# Mutating a nanobody against a DUF1684 protein

The target is a DUF1684 domain-containing protein from Mucilaginibacter.

Target sequence: MPVFSGTGQQYVRYATLSFTLKGKPMQLSLYKSVSLSKLPQYSDYLFLPFADETNGVSTYAGGRYIDLSTGDLKGNTLVIDFNKAYNPYCAFGGGYSCPKPPDENKLQVAIEAGEKTFAGKNGH

Starting nanobody, numbered sequentially along the chain: QVQLQESGGGLVQAGGSLRLSCTYSGQTFGIFVMGWFRQAPGKERETVATISRSGSYTQYADAVKGRFTISRDNAKDTVYLEMNSLKPEDTAVYYCASDFIHGGELGVDNWGQGTQVTVSS

Predicted starting complex, target first:
């Protein structure tokens, strides 16, 4: 059963990660793509769409993505590297579908790592 | 976004061995499947071997099974093709290629510039 649908693509929650960041408990859910999961060469793909307090300030307003593999899971643990966060393709234009992060993946902190907005207007 | 650079091509006698390398850079987090392809003069480009991101899924063209091995080292952003028992029919330009996944969708493939492999009798 799909958990959410962005732009005609369907995703199913695979796991929910609990962690602490800057002393605050947080959660992020990982998703499988329904379509990619049908292909053996892509069966290891995991999708992490998220939002945080930087969106619309120093990062793209629509949130950001991290791509992961089931091979990155070590038992019940996974290391999230926010330096790998990148902008949805829609941040640059084009005709691609760009799923919006689900509410459960909207973090109440600023995640300064990863790709910033293209405009470069976030001075020093 | 993604740059691929092949190396390791050259001239080798039949029965010999060669190891190709392909380094990739740029927005590499979207790369999941990588592969080697080849094109001989006057022929269409053909798949040689492919490998999934975790390495758990590989495919080979029938003509190279048992002789060629694809592998990857994600820590070094490198994919390899070990070629053994080379035949003159293996003579071609060898290309490294990758997919690109963005938001759970396949985007446009990325291609290297190719490296020449020539197998003499």
């Amino acid at each position: 059963m799909p958990v959410f649908s962005g732009t005609g693509q369907q995703y199913v929650r695979y796991a929910t990660l609990s962690f602490t960041l800057k002393g605050k408990p947080m959660q992020l859910s990982l998703y499988k793509s329904v379509s990619l999961s049908k292909l053996p060469q892509y069966s290891d793909y995991l999708f992490l769409p998220f939002a945080d307090e930087t969106n619309g300030v120093s990062t793209y307003a629509g949130g950001r993505y991290i791509d992961l593999s089931t091979g990155d899971l070590k038992g019940n643990t996974l290391v999230i590297d926010f330096n790998k966060a990148y902008n949805p393709y829609c941040a640059f234009g084009g005709g691609y579908s760009c799923p919006k992060p689900p509410d459960e993946n909207k973090l109440q902190v600023a995640i300064e790592a990863g790709e910033k907005t293209f405009a470069g207007k976030n001075g020093h | 976004q993604v740059q691929l650079q092949e190396s390791g091509g050259g001239l080798v006698q039949a029965g010999g061995s060669l190891r190709l390398s392909c380094t990739y850079s740029g927005q590499t987090f979207g790369i999941f499947v990588m592969g080697w392809f080849r094109q001989a003069p006057g022929k269409e480009r053909e798949t040689v071997a492919t490998i999934s991101r975790s390495g758990s899924y590989t495919q080979y063209a029938d003509a190279v099974k048992g002789r060629f091995t694809i592998s990857r080292d994600n820590a070094k952003d490198t994919v390899y093709l070990e070629m053994n028992s080379l035949k003159p029919e293996d003579t071609a330009v060898y290309y490294c290629a990758s997919d690109f996944i963005h938001g759970g969708e396949l985007g446009v493939d990325n291609w290297g510039q190719g490296t020449q492999v020539t197998v003499s009798s």

Nothing here is measured: every structure and outcome is a computer prediction.

1. The nanobody's Gly103, in CDR3, hydrogen-bonds through its backbone to target Tyr11 and Tyr86. If the template, meaning the best design so far, acquires G103L, which way does predicted binding move? Downward. Leucine reaches target Phe47, Tyr65, Cys98 and Pro99, but the Tyr86 bond disappears and the binder's neighbouring His102 loses contacts. The added side chain probably displaces the loop.

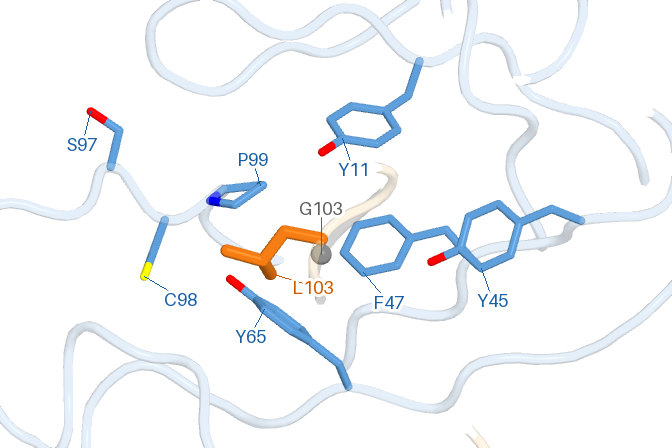
G103L near target Tyr11, Phe47 and Tyr65, with the old residue gray, the new one orange and the target blue. Only one of the repeated predictions is pictured each time, with dashes for its possible hydrogen bonds; the discussion ignores those that don't recur across predictions.

2. Tyr57, in CDR2, rests against target Pro40 and Gln41. Can the Y57R variant out-bind the template? No, the prediction is a tie, so tyrosine stays. Arginine hydrogen-bonds to the Pro40 backbone and other bonds form elsewhere, but binder Ser54 loses its bonds to target Asp44. The gains and losses may cancel.

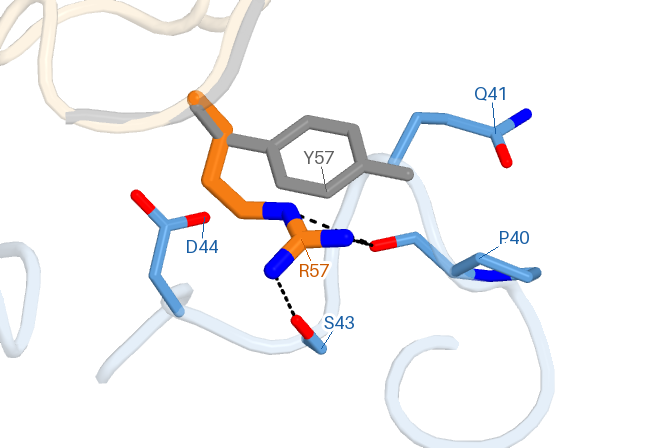
Y57R near target Pro40, Gln41 and Asp44, with the old binder laid onto the new pose.

3. Asp99, in CDR3, touches and hydrogen-bonds to target Tyr42. Does D99N improve binding, or is it a liability? It is a predicted liability. Asparagine keeps both interactions, although binder His102 loses touch with target Tyr86. Since the two side chains are similar in shape, the negative charge may matter.

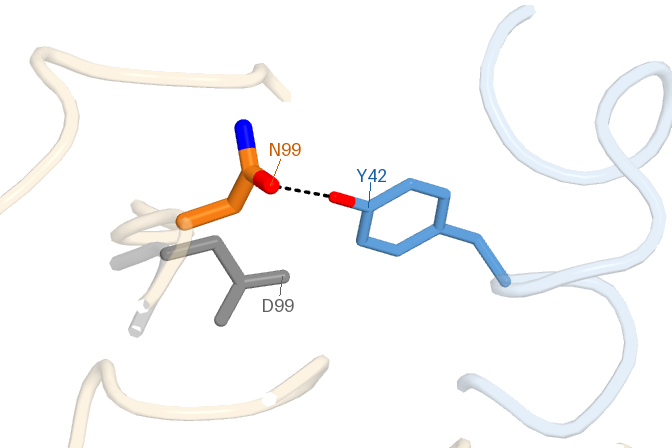
D99N beside target Tyr42.

4. Val33, in CDR1, sits against target Gln41 and Tyr42. Is the V33N variant predicted to be the better binder? No, it is comparable, and valine stays. Asparagine gives up Tyr42 but hydrogen-bonds to the Gln41 backbone, apparently an even trade between residues of similar size.

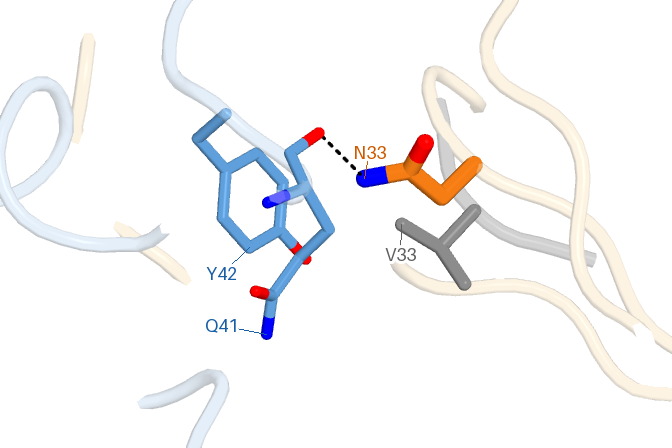
V33N beside target Gln41 and Tyr42.

5. Leu106, in CDR3, leans on target Leu36 and Tyr42. How does L106G change predicted affinity? It lowers it. Glycine only grazes Leu36, which probably leaves this hydrophobic patch poorly covered.

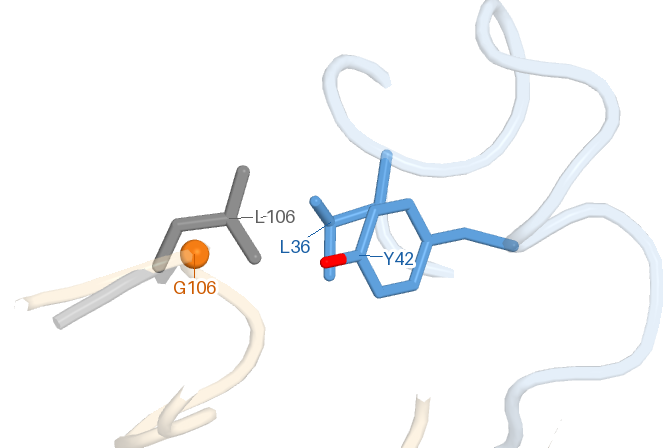
L106G beside target Leu36 and Tyr42.

6. In CDR3, Ile101 contacts target Leu36, Tyr42 and Tyr45, while the Gly104 backbone hydrogen-bonds to Tyr45. If the template acquires I101L and G104M, where is binding expected to go? Upward, and both mutations are carried forward. Leu101 stays against Leu36 and Tyr45, while Met104 trades the backbone bond for contact with target Gln9, Tyr11, Ser33, Tyr45 and Phe47. Flexible methionine plausibly fills this aromatic pocket, though the step cannot separate the two mutations' contributions.

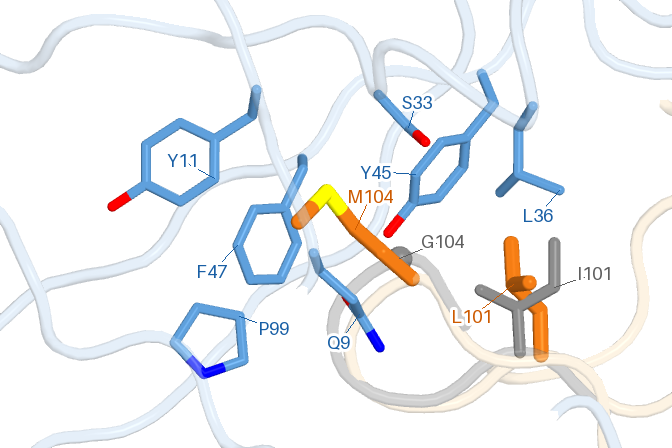
I101L and G104M among target Tyr11, Leu36, Tyr45 and Phe47.

7. Binder Val33 touches target Gln41 and Tyr42, and Met104 now occupies the aromatic pocket. Can a variant with V33M and M104Y out-bind the template? No, it is predicted to fall far short. No reliable bound arrangement emerges, so contacts cannot explain the loss. Both replacements are larger, making crowding a possibility.

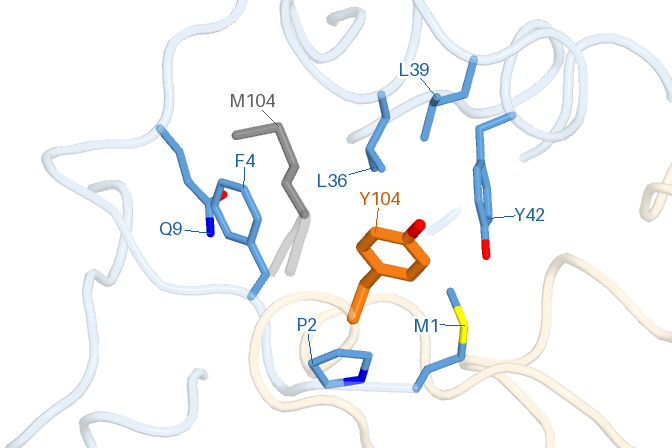
M104Y, with the variant laid onto the earlier design's pose and target Gln9, Leu36 and Tyr42 drawn.

8. Ser52, in CDR2, touches target Gln41. Does S52N help binding, or hurt it? It is predicted to help, and joins the template. Asparagine keeps Gln41 and also reaches target Asp44, so the slightly longer polar side chain seems to fit this polar loop better.

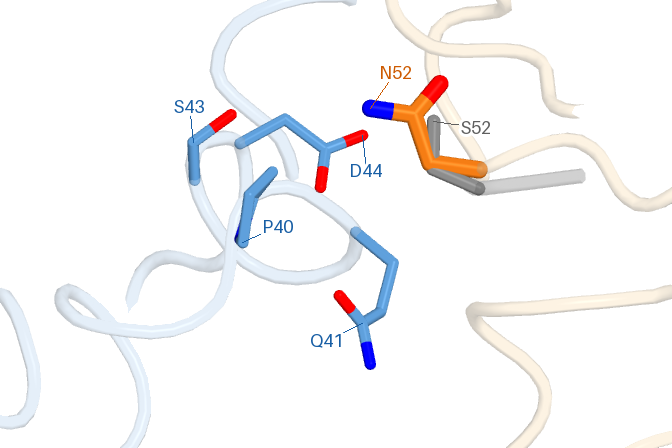
S52N near target Gln41, Ser43 and Asp44.

9. Phe29, in CDR1, lies against target Lys84. Is the F29D variant predicted to be the better binder? Yes, and it becomes the template. Aspartate retains the contact and adds a salt bridge, probably benefiting from a charge pairing that phenylalanine cannot offer.

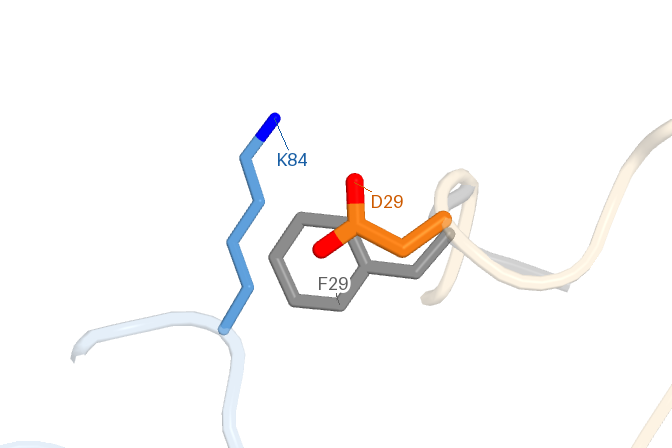
F29D beside target Lys84.

10. Binder Val33 still meets target Gln41 and Tyr42. How does V33I change affinity? The prediction is a drop. Isoleucine touches the same residues, so the contacts offer no explanation, although its extra carbon may be hard to accommodate.

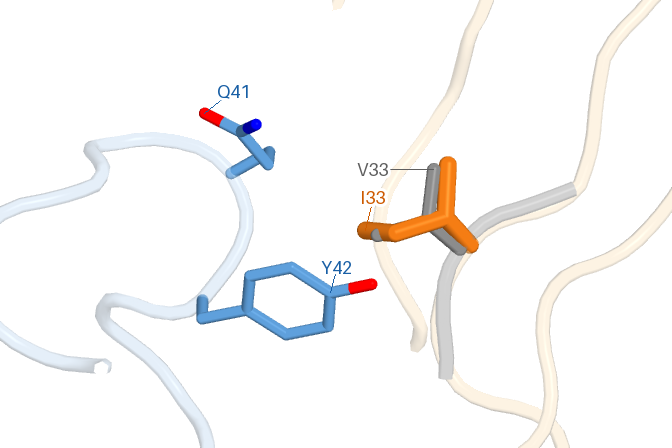
V33I beside target Gln41 and Tyr42.

11. In CDR1, Asp29 pairs with target Lys84, and Val33 adjoins target Gln41 and Tyr42. With D29R and V33M, which way would predicted binding move? Sharply downward. Arginine contacts target Asn83, Lys84 and Tyr86 without a salt bridge, methionine adds target Phe4, and the nanobody shifts position. Charge repulsion and extra bulk could both contribute.

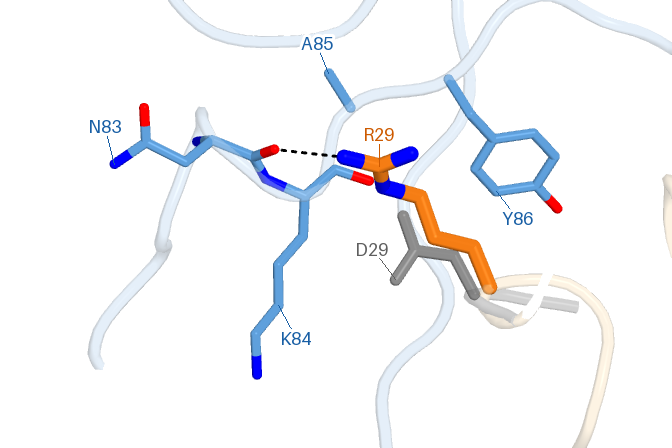
D29R near target Asn83, Lys84 and Tyr86, with the old binder laid onto the new pose.

12. Binder Asn52 touches target Gln41 and Asp44, while the backbone of binder Gly103 bonds to target Gln9 and Tyr86. Can N52Q with G103P beat the template? No, its predicted binding is far weaker. The modelled placement is too uncertain to read contacts from. Proline restricts the backbone and removes its hydrogen-bond donor, which could disrupt CDR3, but the longer glutamine may share the blame.

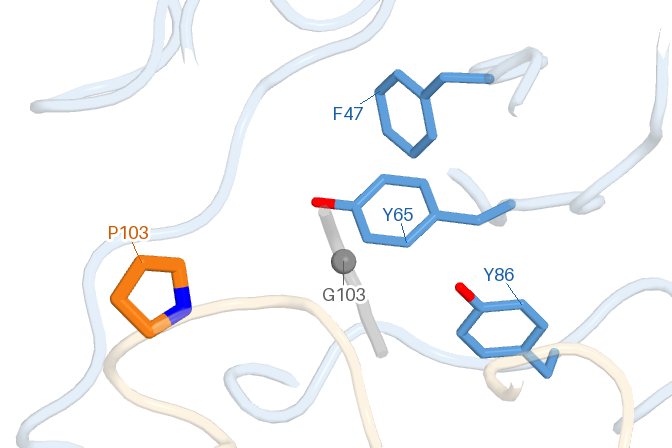
G103P near target Phe47, Tyr65 and Tyr86, with the variant laid onto the earlier design's pose.

13. Binder Asp29 makes the salt bridge to target Lys84, and binder Leu106 covers target Leu36 and Tyr42. Do D29N and L106P improve binding, or are they a liability? Together they are a predicted liability. Asparagine touches Lys84 but loses the bridge. Proline keeps leucine's partners and adds target Leu39, yet binder His102 lets go of target Asn87, Pro88 and Tyr89. Lost charge, a reshaped loop or both may be responsible.

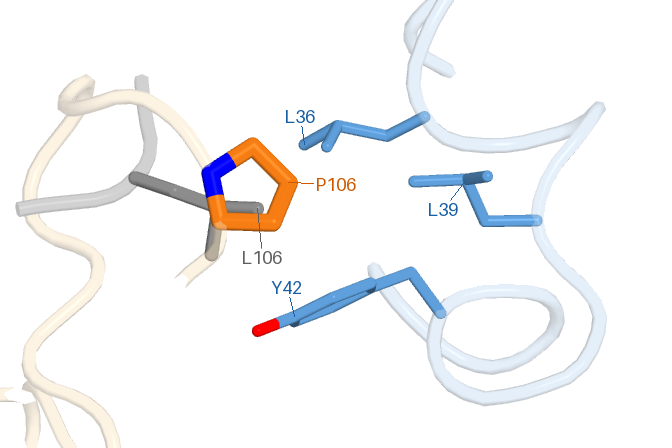
L106P beside target Leu36, Leu39 and Tyr42.

14. Binder Asp99 lies against target Tyr42 and hydrogen-bonds to it. Is the D99E variant predicted to bind better? No, much worse. Glutamate preserves the charge and the bond but loses the close packing. Taken with D99N, this suggests that both length and charge matter here.

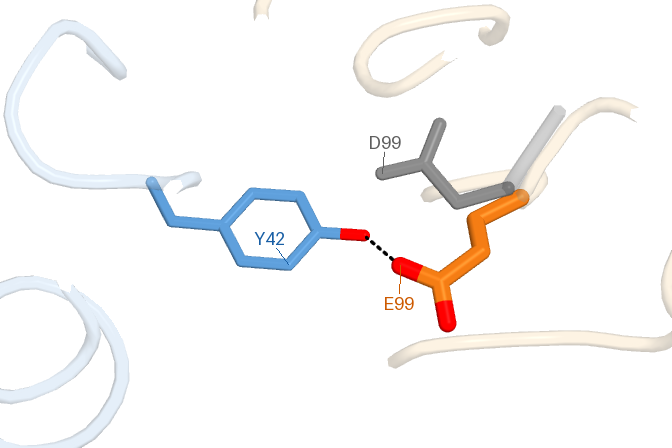
D99E beside target Tyr42.

15. Binder Val33 nestles beside target Gln41 and Tyr42. What does V33Y do to predicted affinity? It lowers it greatly. Tyrosine keeps both partners, but in CDR3, His102 loses target Pro88 and Glu105 loses target Gln9. The large ring may disturb how the whole nanobody seats.

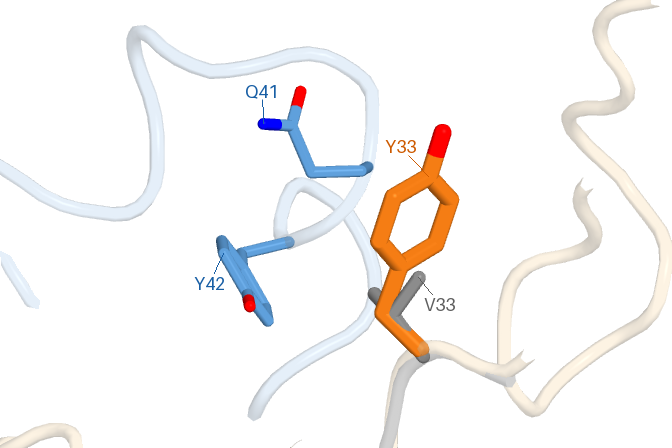
V33Y beside target Gln41 and Tyr42.

16. Binder Tyr57 contacts target Pro40 and Gln41, while Met104 fills the pocket around target Tyr11, Tyr45 and Phe47. If the template takes Y57W and M104Y, where does modelled binding go? Far downward. Tryptophan keeps the same partners, and Tyr104 gains a backbone bond to Tyr45 but loses target Ser33. Binder His102 and Glu105 also shed contacts. A rigid ring may fit the pocket poorly, though M104Y is never tested alone.

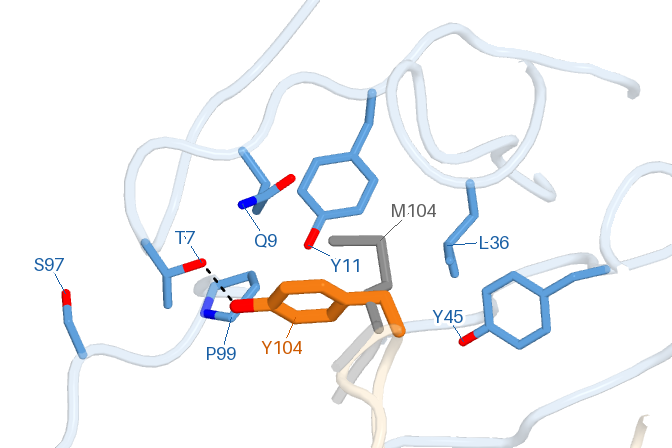
M104Y among target Gln9, Tyr11, Tyr45 and Pro99.

17. Phe32, in CDR1, is surrounded by target Tyr42, Tyr45, Asp67, Leu68 and Ser69. Can the F32Y variant out-bind the template? No, it is predicted to fall far behind. Tyrosine keeps both aromatic neighbours and hydrogen-bonds to the Leu68 backbone, but no longer fits snugly against Asp67, Leu68 and Ser69. The new bond probably cannot repay the cost of accommodating a hydroxyl.

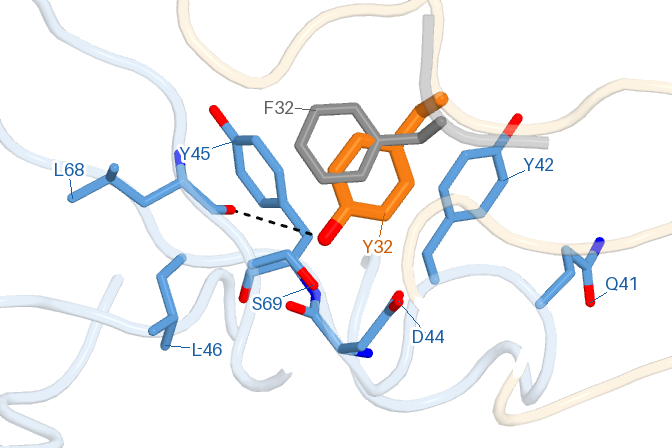
F32Y among target Tyr42, Tyr45, Leu68 and Ser69.

The best design carries F29D, S52N, I101L and G104M, and is predicted to bind far better than the starting nanobody, with a confidently modelled interface.

Final sequence: QVQLQESGGGLVQAGGSLRLSCTYSGQTDGIFVMGWFRQAPGKERETVATINRSGSYTQYADAVKGRFTISRDNAKDTVYLEMNSLKPEDTAVYYCASDFLHGMELGVDNWGQGTQVTVSS

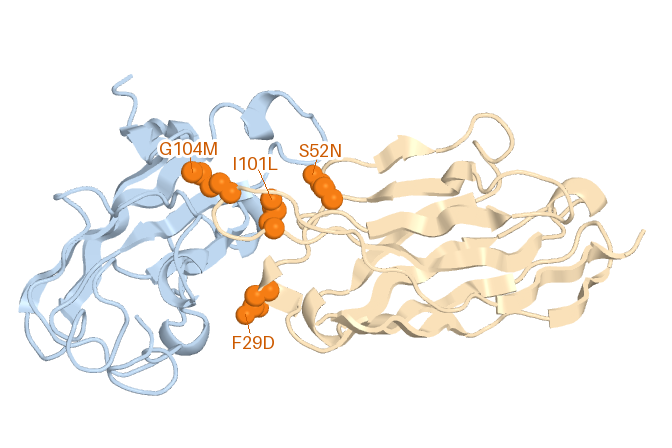
The final complex, with the target pale blue, the binder pale orange and the side chains of F29D, S52N, I101L and G104M as orange spheres.

The predictions favor a binder that covers target Leu36, Tyr42 and Tyr45 with hydrophobic side chains, here Phe32, Leu101 and Leu106. They also favor flexible Met104 in the adjoining aromatic pocket, a gain seen together with Leu101. Around this core they prefer short polar residues on the binder: Asp29 opposite target Lys84, Asn52 against target Gln41 and Asp44, and Asp99 on target Tyr42. Binder position 33 does best when small, as valine or asparagine, and position 103 as glycine, whose backbone bonds to the target.

On the same evidence, avoid enlarging binder residues 33 and 103, adding a hydroxyl at 32, changing the length or charge at 99, or removing the side chain at 106. Prolines at 103 and 106, tyrosine at 104 and loss of the negative charge at 29 are also suspect, although each appears only alongside another mutation.